Designing a minibinder against a DinB-like protein

The target is a DinB-like domain-containing protein from Paenibacillaceae, and the sequence shown may be a single domain of it.

Target sequence: MSSEQIRDYLNTYDQLAQALEDLTEEQLKWKAAPASWSVTEVLAHLADHSIVVSFRIRDILADTEVQLPAFHQDAWVSGQHSNSGHAADSLELFRSLLHYNGLLFNRLSAGEWEKSGINFKGEVVSVTDIVRSFTAHVQTHLAQIERIKQGAAVFH

Starting binder sequence: MDEEDLRKAFALYFRLAEIFDKALDGEDEDLEDLFKGENGEFIKELIKKALSYFEKYKGSNEVANEAKERLKKMLEAFEKGDKEKFLKIFNGQ

All structures here are computed, and every effect on binding is judged from those models rather than measured.

1. Problem: In the starting binder, Arg7 on helix 1 rests against the target's Phe155. Phe90 on helix 5 lies against the target's Arg147 and hydrogen-bonds to it through its own backbone. Determine whether predicted binding rises after R7Q and F90A.

Solution: No, it falls sharply, and the model cannot place the binder reliably. Both substitutions shorten a side chain at the interface, so lost packing is a plausible cause, though their effects cannot be separated. The starting design remains the parent sequence, on which the next trial builds.

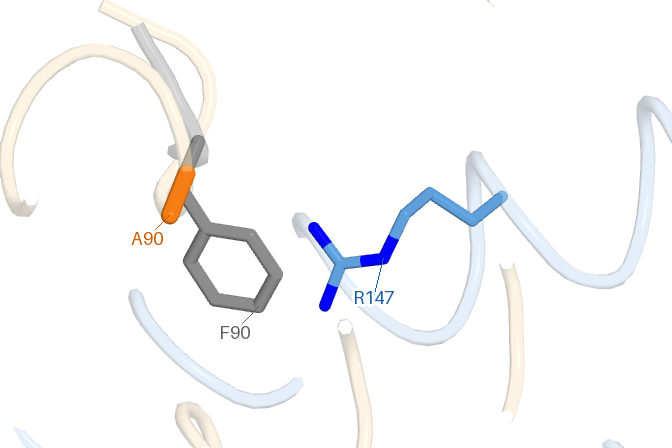
F90A beside the target's Arg147, with the old side chain in gray, the new one in orange and target residues in blue. Dashes in these pictures mark polar contacts in a single prediction; the text goes by what most predictions agree on, which may be fewer bonds.

2. Problem: The binder's Phe14, on helix 1, nestles among the target's Trp30, Ala32, Arg147 and Gly151. Is predicted binding worse or better with F14N?

Solution: Worse. Asn14 only grazes the target's Ala32, Ser36, Arg147 and Ile148, and the binder's Asp21 loses its salt bridge to Arg147. A small polar amide probably cannot fill the largely nonpolar space that the ring occupies. Phe14 stays.

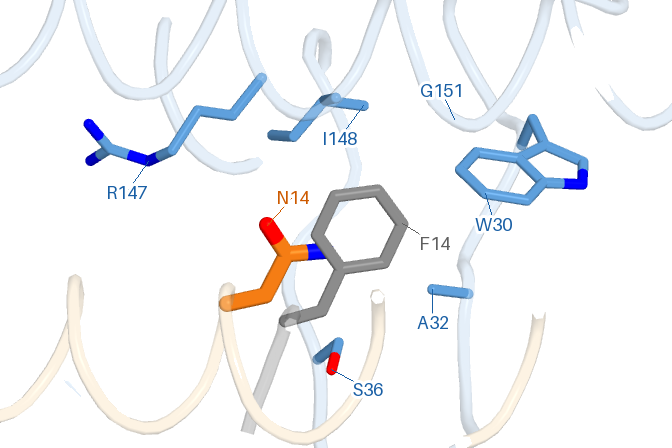
F14N with the target's Trp30, Ala32, Ser36, Arg147, Ile148 and Gly151.

3. Problem: The binder's Phe14 again starts in its pocket by the target's Trp30 and Arg147. What's the likely effect of F14K?

Solution: Likely a large loss in binding, with no dependable model of the complex. Lysine would bring a positive charge into nonpolar surroundings and close to Arg147, which may explain the result. The substitution is dropped.

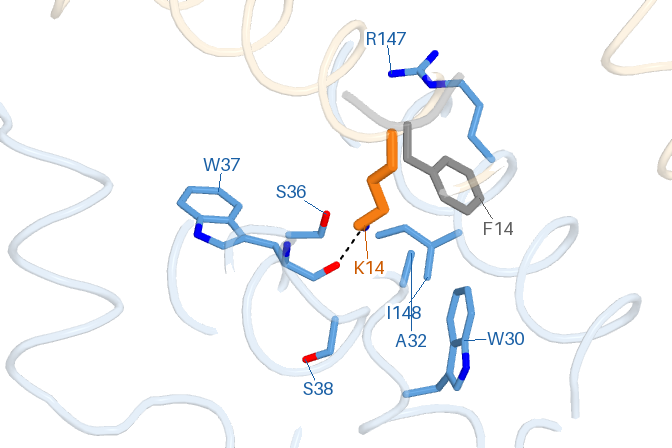
F14K with the target's Trp30, Ala32, Ser36, Trp37, Ser38, Arg147 and Ile148.

4. Problem: The binder's Phe10, on helix 1, leans on the target's Val154 and Phe155, while its loop residue Glu29 has no consistent partner. Determine whether predicted binding rises after F10M and E29H.

Solution: No, it stays about flat. Met10 keeps the same partners, and His29 merely brushes the target's Gln73 and Asp74. A flexible nonpolar chain seems able to stand in for the ring here, at least in this pairing. Neither substitution is carried forward.

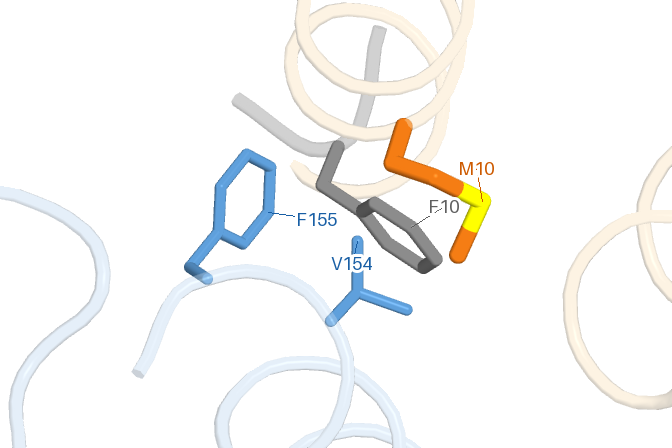
F10M with the target's Val154 and Phe155.

5. Problem: Glu27, in the binder's loop after helix 1, forms a salt bridge with the target's Arg56 and touches Phe71 and Phe120. Is predicted binding worse or better with E27Y?

Solution: Neither; it is essentially unchanged. Tyr27 gives up the salt bridge but keeps both phenylalanine contacts, and it lies against the target's His49 and hydrogen-bonds to it. The new interactions may roughly repay the lost one. The parent sequence keeps Glu27.

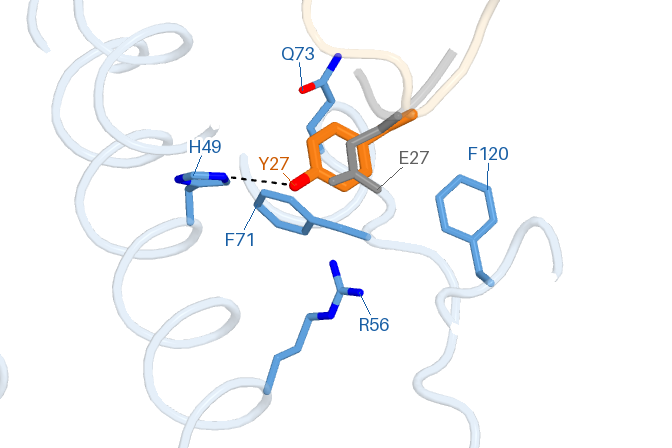
E27Y with the target's His49, Arg56, Phe71, Gln73 and Phe120.

6. Problem: Asp28, in the same binder loop, makes no lasting contact with the target. What's the likely effect of D28N?

Solution: Likely no real change. Asn28 just skims the target's Gln73. Removing the charge probably matters little at a position so loosely engaged, and the substitution is not kept.

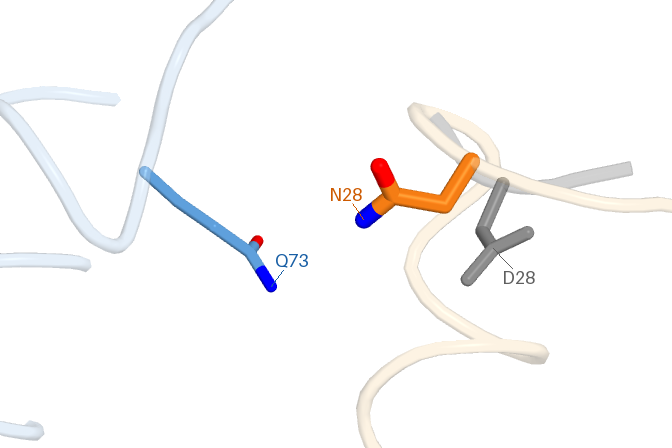
D28N with the target's Gln73.

7. Problem: The binder's Phe10 rests on the target's Val154 and Phe155, and Ala67 on binder helix 4 has no regular partner. Determine whether predicted binding rises after F10Y and A67S.

Solution: Yes, it rises. Tyr10 holds the old contacts and also reaches the target's Gly151, while Ser67 lightly touches Gln150. The binder's Phe14 trades Gly151 for Ile148, and its Glu27 loses Phe71. A closer fit along this target helix may account for the gain, but neither substitution is tested alone. Both enter the parent sequence.

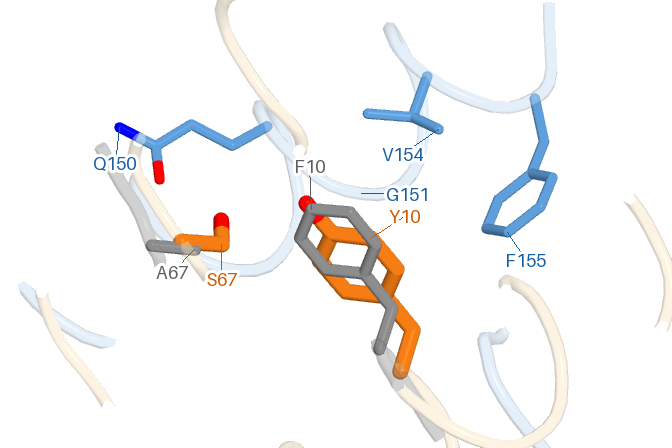
F10Y and A67S with the target's Gln150, Gly151, Val154 and Phe155.

8. Problem: The binder's Tyr10 now covers the target's Gly151, Val154 and Phe155, and Arg70 on binder helix 4 hydrogen-bonds to the target's Gln150. Is predicted binding worse or better with Y10W and R70K?

Solution: Worse. Trp10 meets Gln150, Gly151 and Phe155 but leaves Val154. Lys70 lacks the hydrogen bond and puts its positive charge near the target's Arg147, which also loses its bond to the backbone of the binder's Phe90. The bulkier ring, charge repulsion or both could be responsible. Both substitutions are dropped.

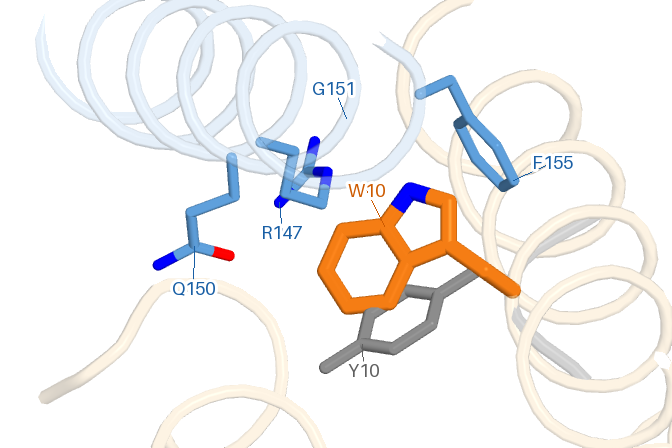
Y10W with the target's Arg147, Gln150, Gly151 and Phe155, the old binder overlaid on the new pose.

9. Problem: Ala64, on binder helix 4, is in faint contact with the target's Val154. What's the likely effect of A64Q?

Solution: Likely a large loss in binding. Gln64 presses against Val154, and the binder's neighboring Val63 loses its hold on that residue. The longer polar chain may crowd a spot suited to a small one, although the contacts alone do not explain so large a drop. Ala64 stays.

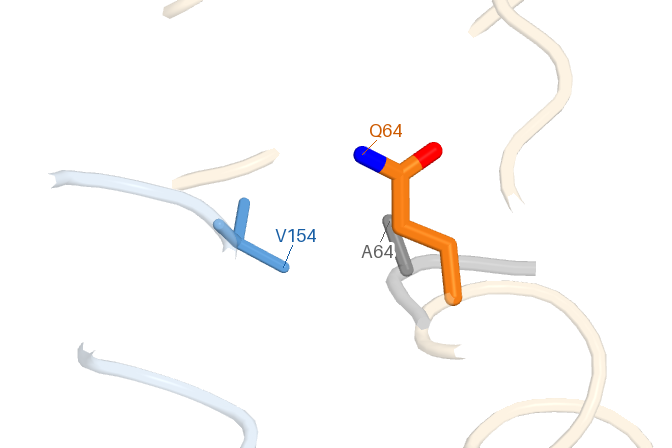
A64Q with the target's Val154.

10. Problem: In the current parent sequence, Phe14 sits among the target's Trp30, Ala32, Arg147 and Ile148. Determine whether predicted binding rises after F14L.

Solution: No, it falls. Leu14 keeps Trp30, Arg147 and Ile148 but misses Ala32. Elsewhere the binder's Ser67 gains a hydrogen bond to the target's Gln150, and its Asp25 loses one to His141. Being nonpolar is apparently not enough, and the pocket may need the length and flat face of the ring. Phe14 is retained.

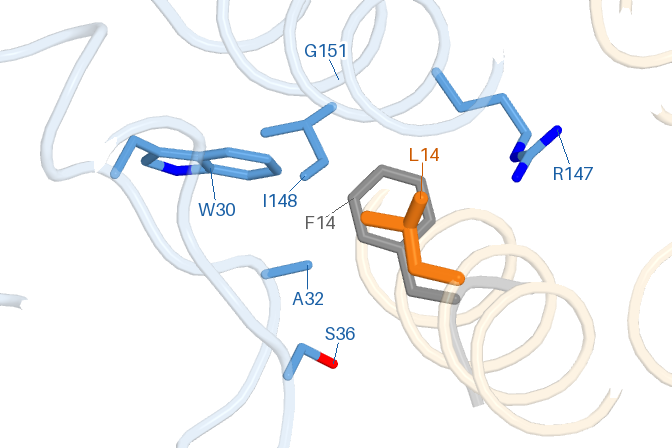
F14L with the target's Trp30, Ala32, Ser36, Arg147, Ile148 and Gly151.

11. Problem: Lys48, on binder helix 3, has no persistent contact with the target. Is predicted binding worse or better with K48V?

Solution: Neither; it is about the same. Val48 is equally unengaged, so the position probably has little say in the interface. The parent sequence is unchanged.

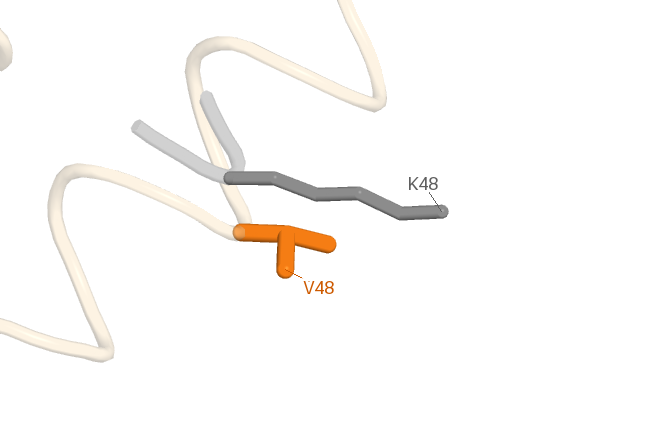
K48V, with no target residue near enough to be drawn.

12. Problem: Asn61, in the binder's loop before helix 4, grazes the target's Val154. What's the likely effect of N61Y?

Solution: Likely a loss in binding. Tyr61 settles against the target's Ala153 and Val154, but the binder's Phe14 moves from Trp30 and Ala32 toward Gly151 and Phe155, and its Leu6 loses Phe155. The added bulk at the edge seems to shift the binder and unseat Phe14. Asn61 stays.

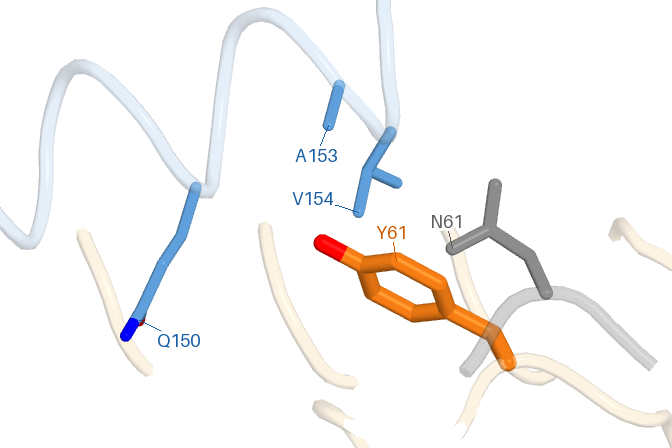
N61Y with the target's Gln150, Ala153 and Val154.

13. Problem: The ring of the binder's Phe14 contacts the target's Trp30, Ala32, Arg147 and Ile148. Determine whether predicted binding rises after F14Y.

Solution: No, it falls. Tyr14 still touches Ala32 and Arg147 and forms hydrogen bonds to the target backbone at Arg147 and Gly151, but it loses Trp30 and Ile148. Accommodating the hydroxyl probably draws the ring away from these nonpolar partners, at a cost the new bonds do not cover. The substitution is discarded.

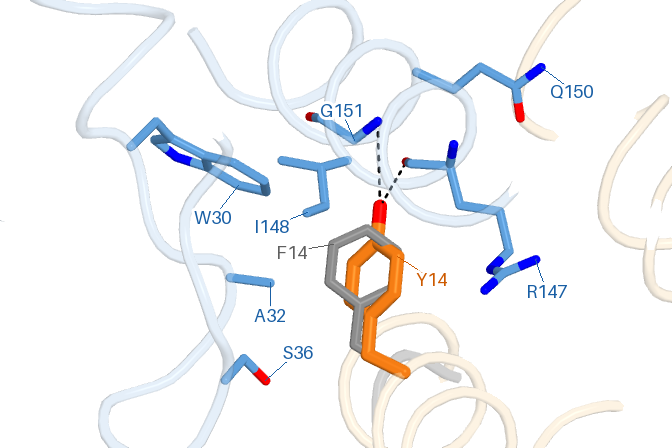
F14Y with the target's Trp30, Ala32, Ser36, Arg147, Ile148, Gln150 and Gly151.

14. Problem: Val63, on binder helix 4, lies against the target's Gln150 and Val154. Is predicted binding worse or better with V63I?

Solution: Better. Ile63 has the same partners, so no new contact explains the gain. Its extra carbon may fill the space more snugly while preserving valine's branched, nonpolar character. V63I joins the parent sequence.

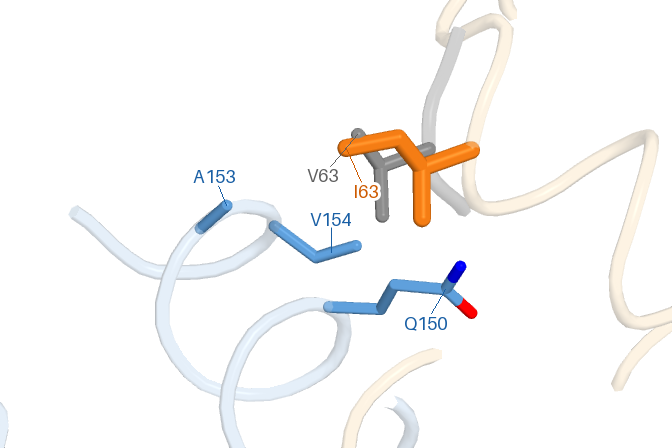
V63I with the target's Gln150, Ala153 and Val154.

15. Problem: On binder helix 1, Phe14 occupies the pocket of the target's Trp30, Ala32, Arg147 and Ile148, and Leu24 rests on the target's Thr140. What's the likely effect of F14E and L24M?

Solution: Likely a large loss in binding. Glu14 touches only the target's Ala32 and Ser36 and makes no salt bridge with Arg147, while Met24 finds no stable partner. The binder's Asp21 loses Gln144, and its Phe90 loses the backbone bond to Arg147. A charge in the nonpolar pocket is a likely culprit, in line with the earlier trials there, but L24M may contribute. Neither is kept.

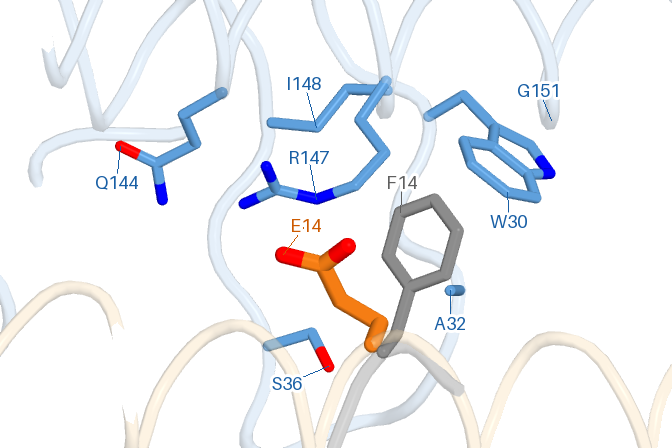
F14E with the target's Trp30, Ala32, Ser36, Gln144, Arg147, Ile148 and Gly151.

16. Problem: On binder helix 5, Phe90 lies against the target's Arg147 and bonds to it through the backbone, while Asn91 only brushes the target's Ala143 and Arg147. Determine whether predicted binding rises after F90L and N91L.

Solution: Yes, it rises. Leu90 loses the hydrogen bond and retains only a light touch on Arg147, but Leu91 fits against the target's Thr140 and Ala143. The binder's Tyr13 also gains contact with Arg147, and its Lys22 with Gln73. The new nonpolar packing may outweigh what is lost, though the credit belongs to the pair. Both substitutions are kept.

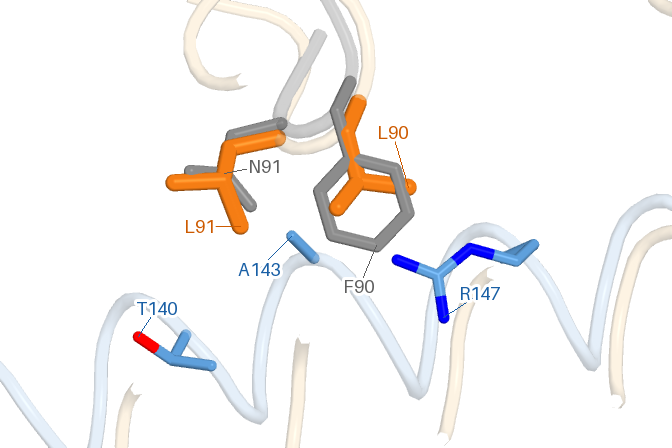
F90L and N91L with the target's Thr140, Ala143 and Arg147.

The best design overall carries F10Y, V63I, A67S, F90L and N91L. It is predicted to bind far better than the starting design, and its interface is modelled with confidence.

Final binder sequence: MDEEDLRKAYALYFRLAEIFDKALDGEDEDLEDLFKGENGEFIKELIKKALSYFEKYKGSNEIANESKERLKKMLEAFEKGDKEKFLKILLGQ

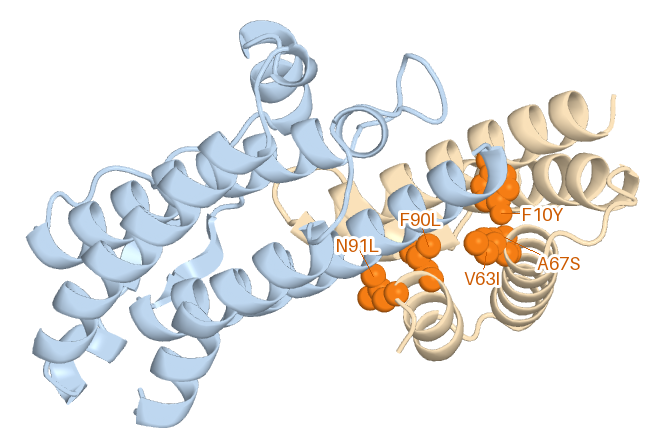
The whole final complex, with the target in pale blue, the binder in pale orange and the side chains that differ from the start as orange spheres.

For this target, the predictions favor a binder whose helix 1 runs along the target helix from His137 to Phe155. The clearest preference is for phenylalanine at binder position 14, among the target's Trp30, Ala32, Arg147 and Ile148. Smaller, charged and even hydroxyl-bearing replacements all fare worse in the models.

Around the target's Val154 and Phe155, the predictions favor closely fitted, mostly nonpolar side chains: tyrosine at binder position 10 (introduced with Ser67), isoleucine at 63 and a small alanine at 64. Leucines at 90 and 91 are favored as a pair, with Leu91 covering the target's Thr140 and Ala143.

Polar contacts complete the modelled interface. The binder's Asp21 pairs with the target's Arg147, Lys22 with Asp74 and Glu27 with Arg56, while Asp25 hydrogen-bonds to His45, Gln73, His137 and His141. Of these binder positions only 27 is varied, and it tolerates tyrosine. The substitutions tried at 28 and 48 make little predicted difference.

The predictions argue against charge at binder position 14, added bulk at 61 or 64, the pairing of Trp10 with Lys70, and shortening Arg7 and Phe90 together. A new contact appears to help only when it leaves the existing packing well seated.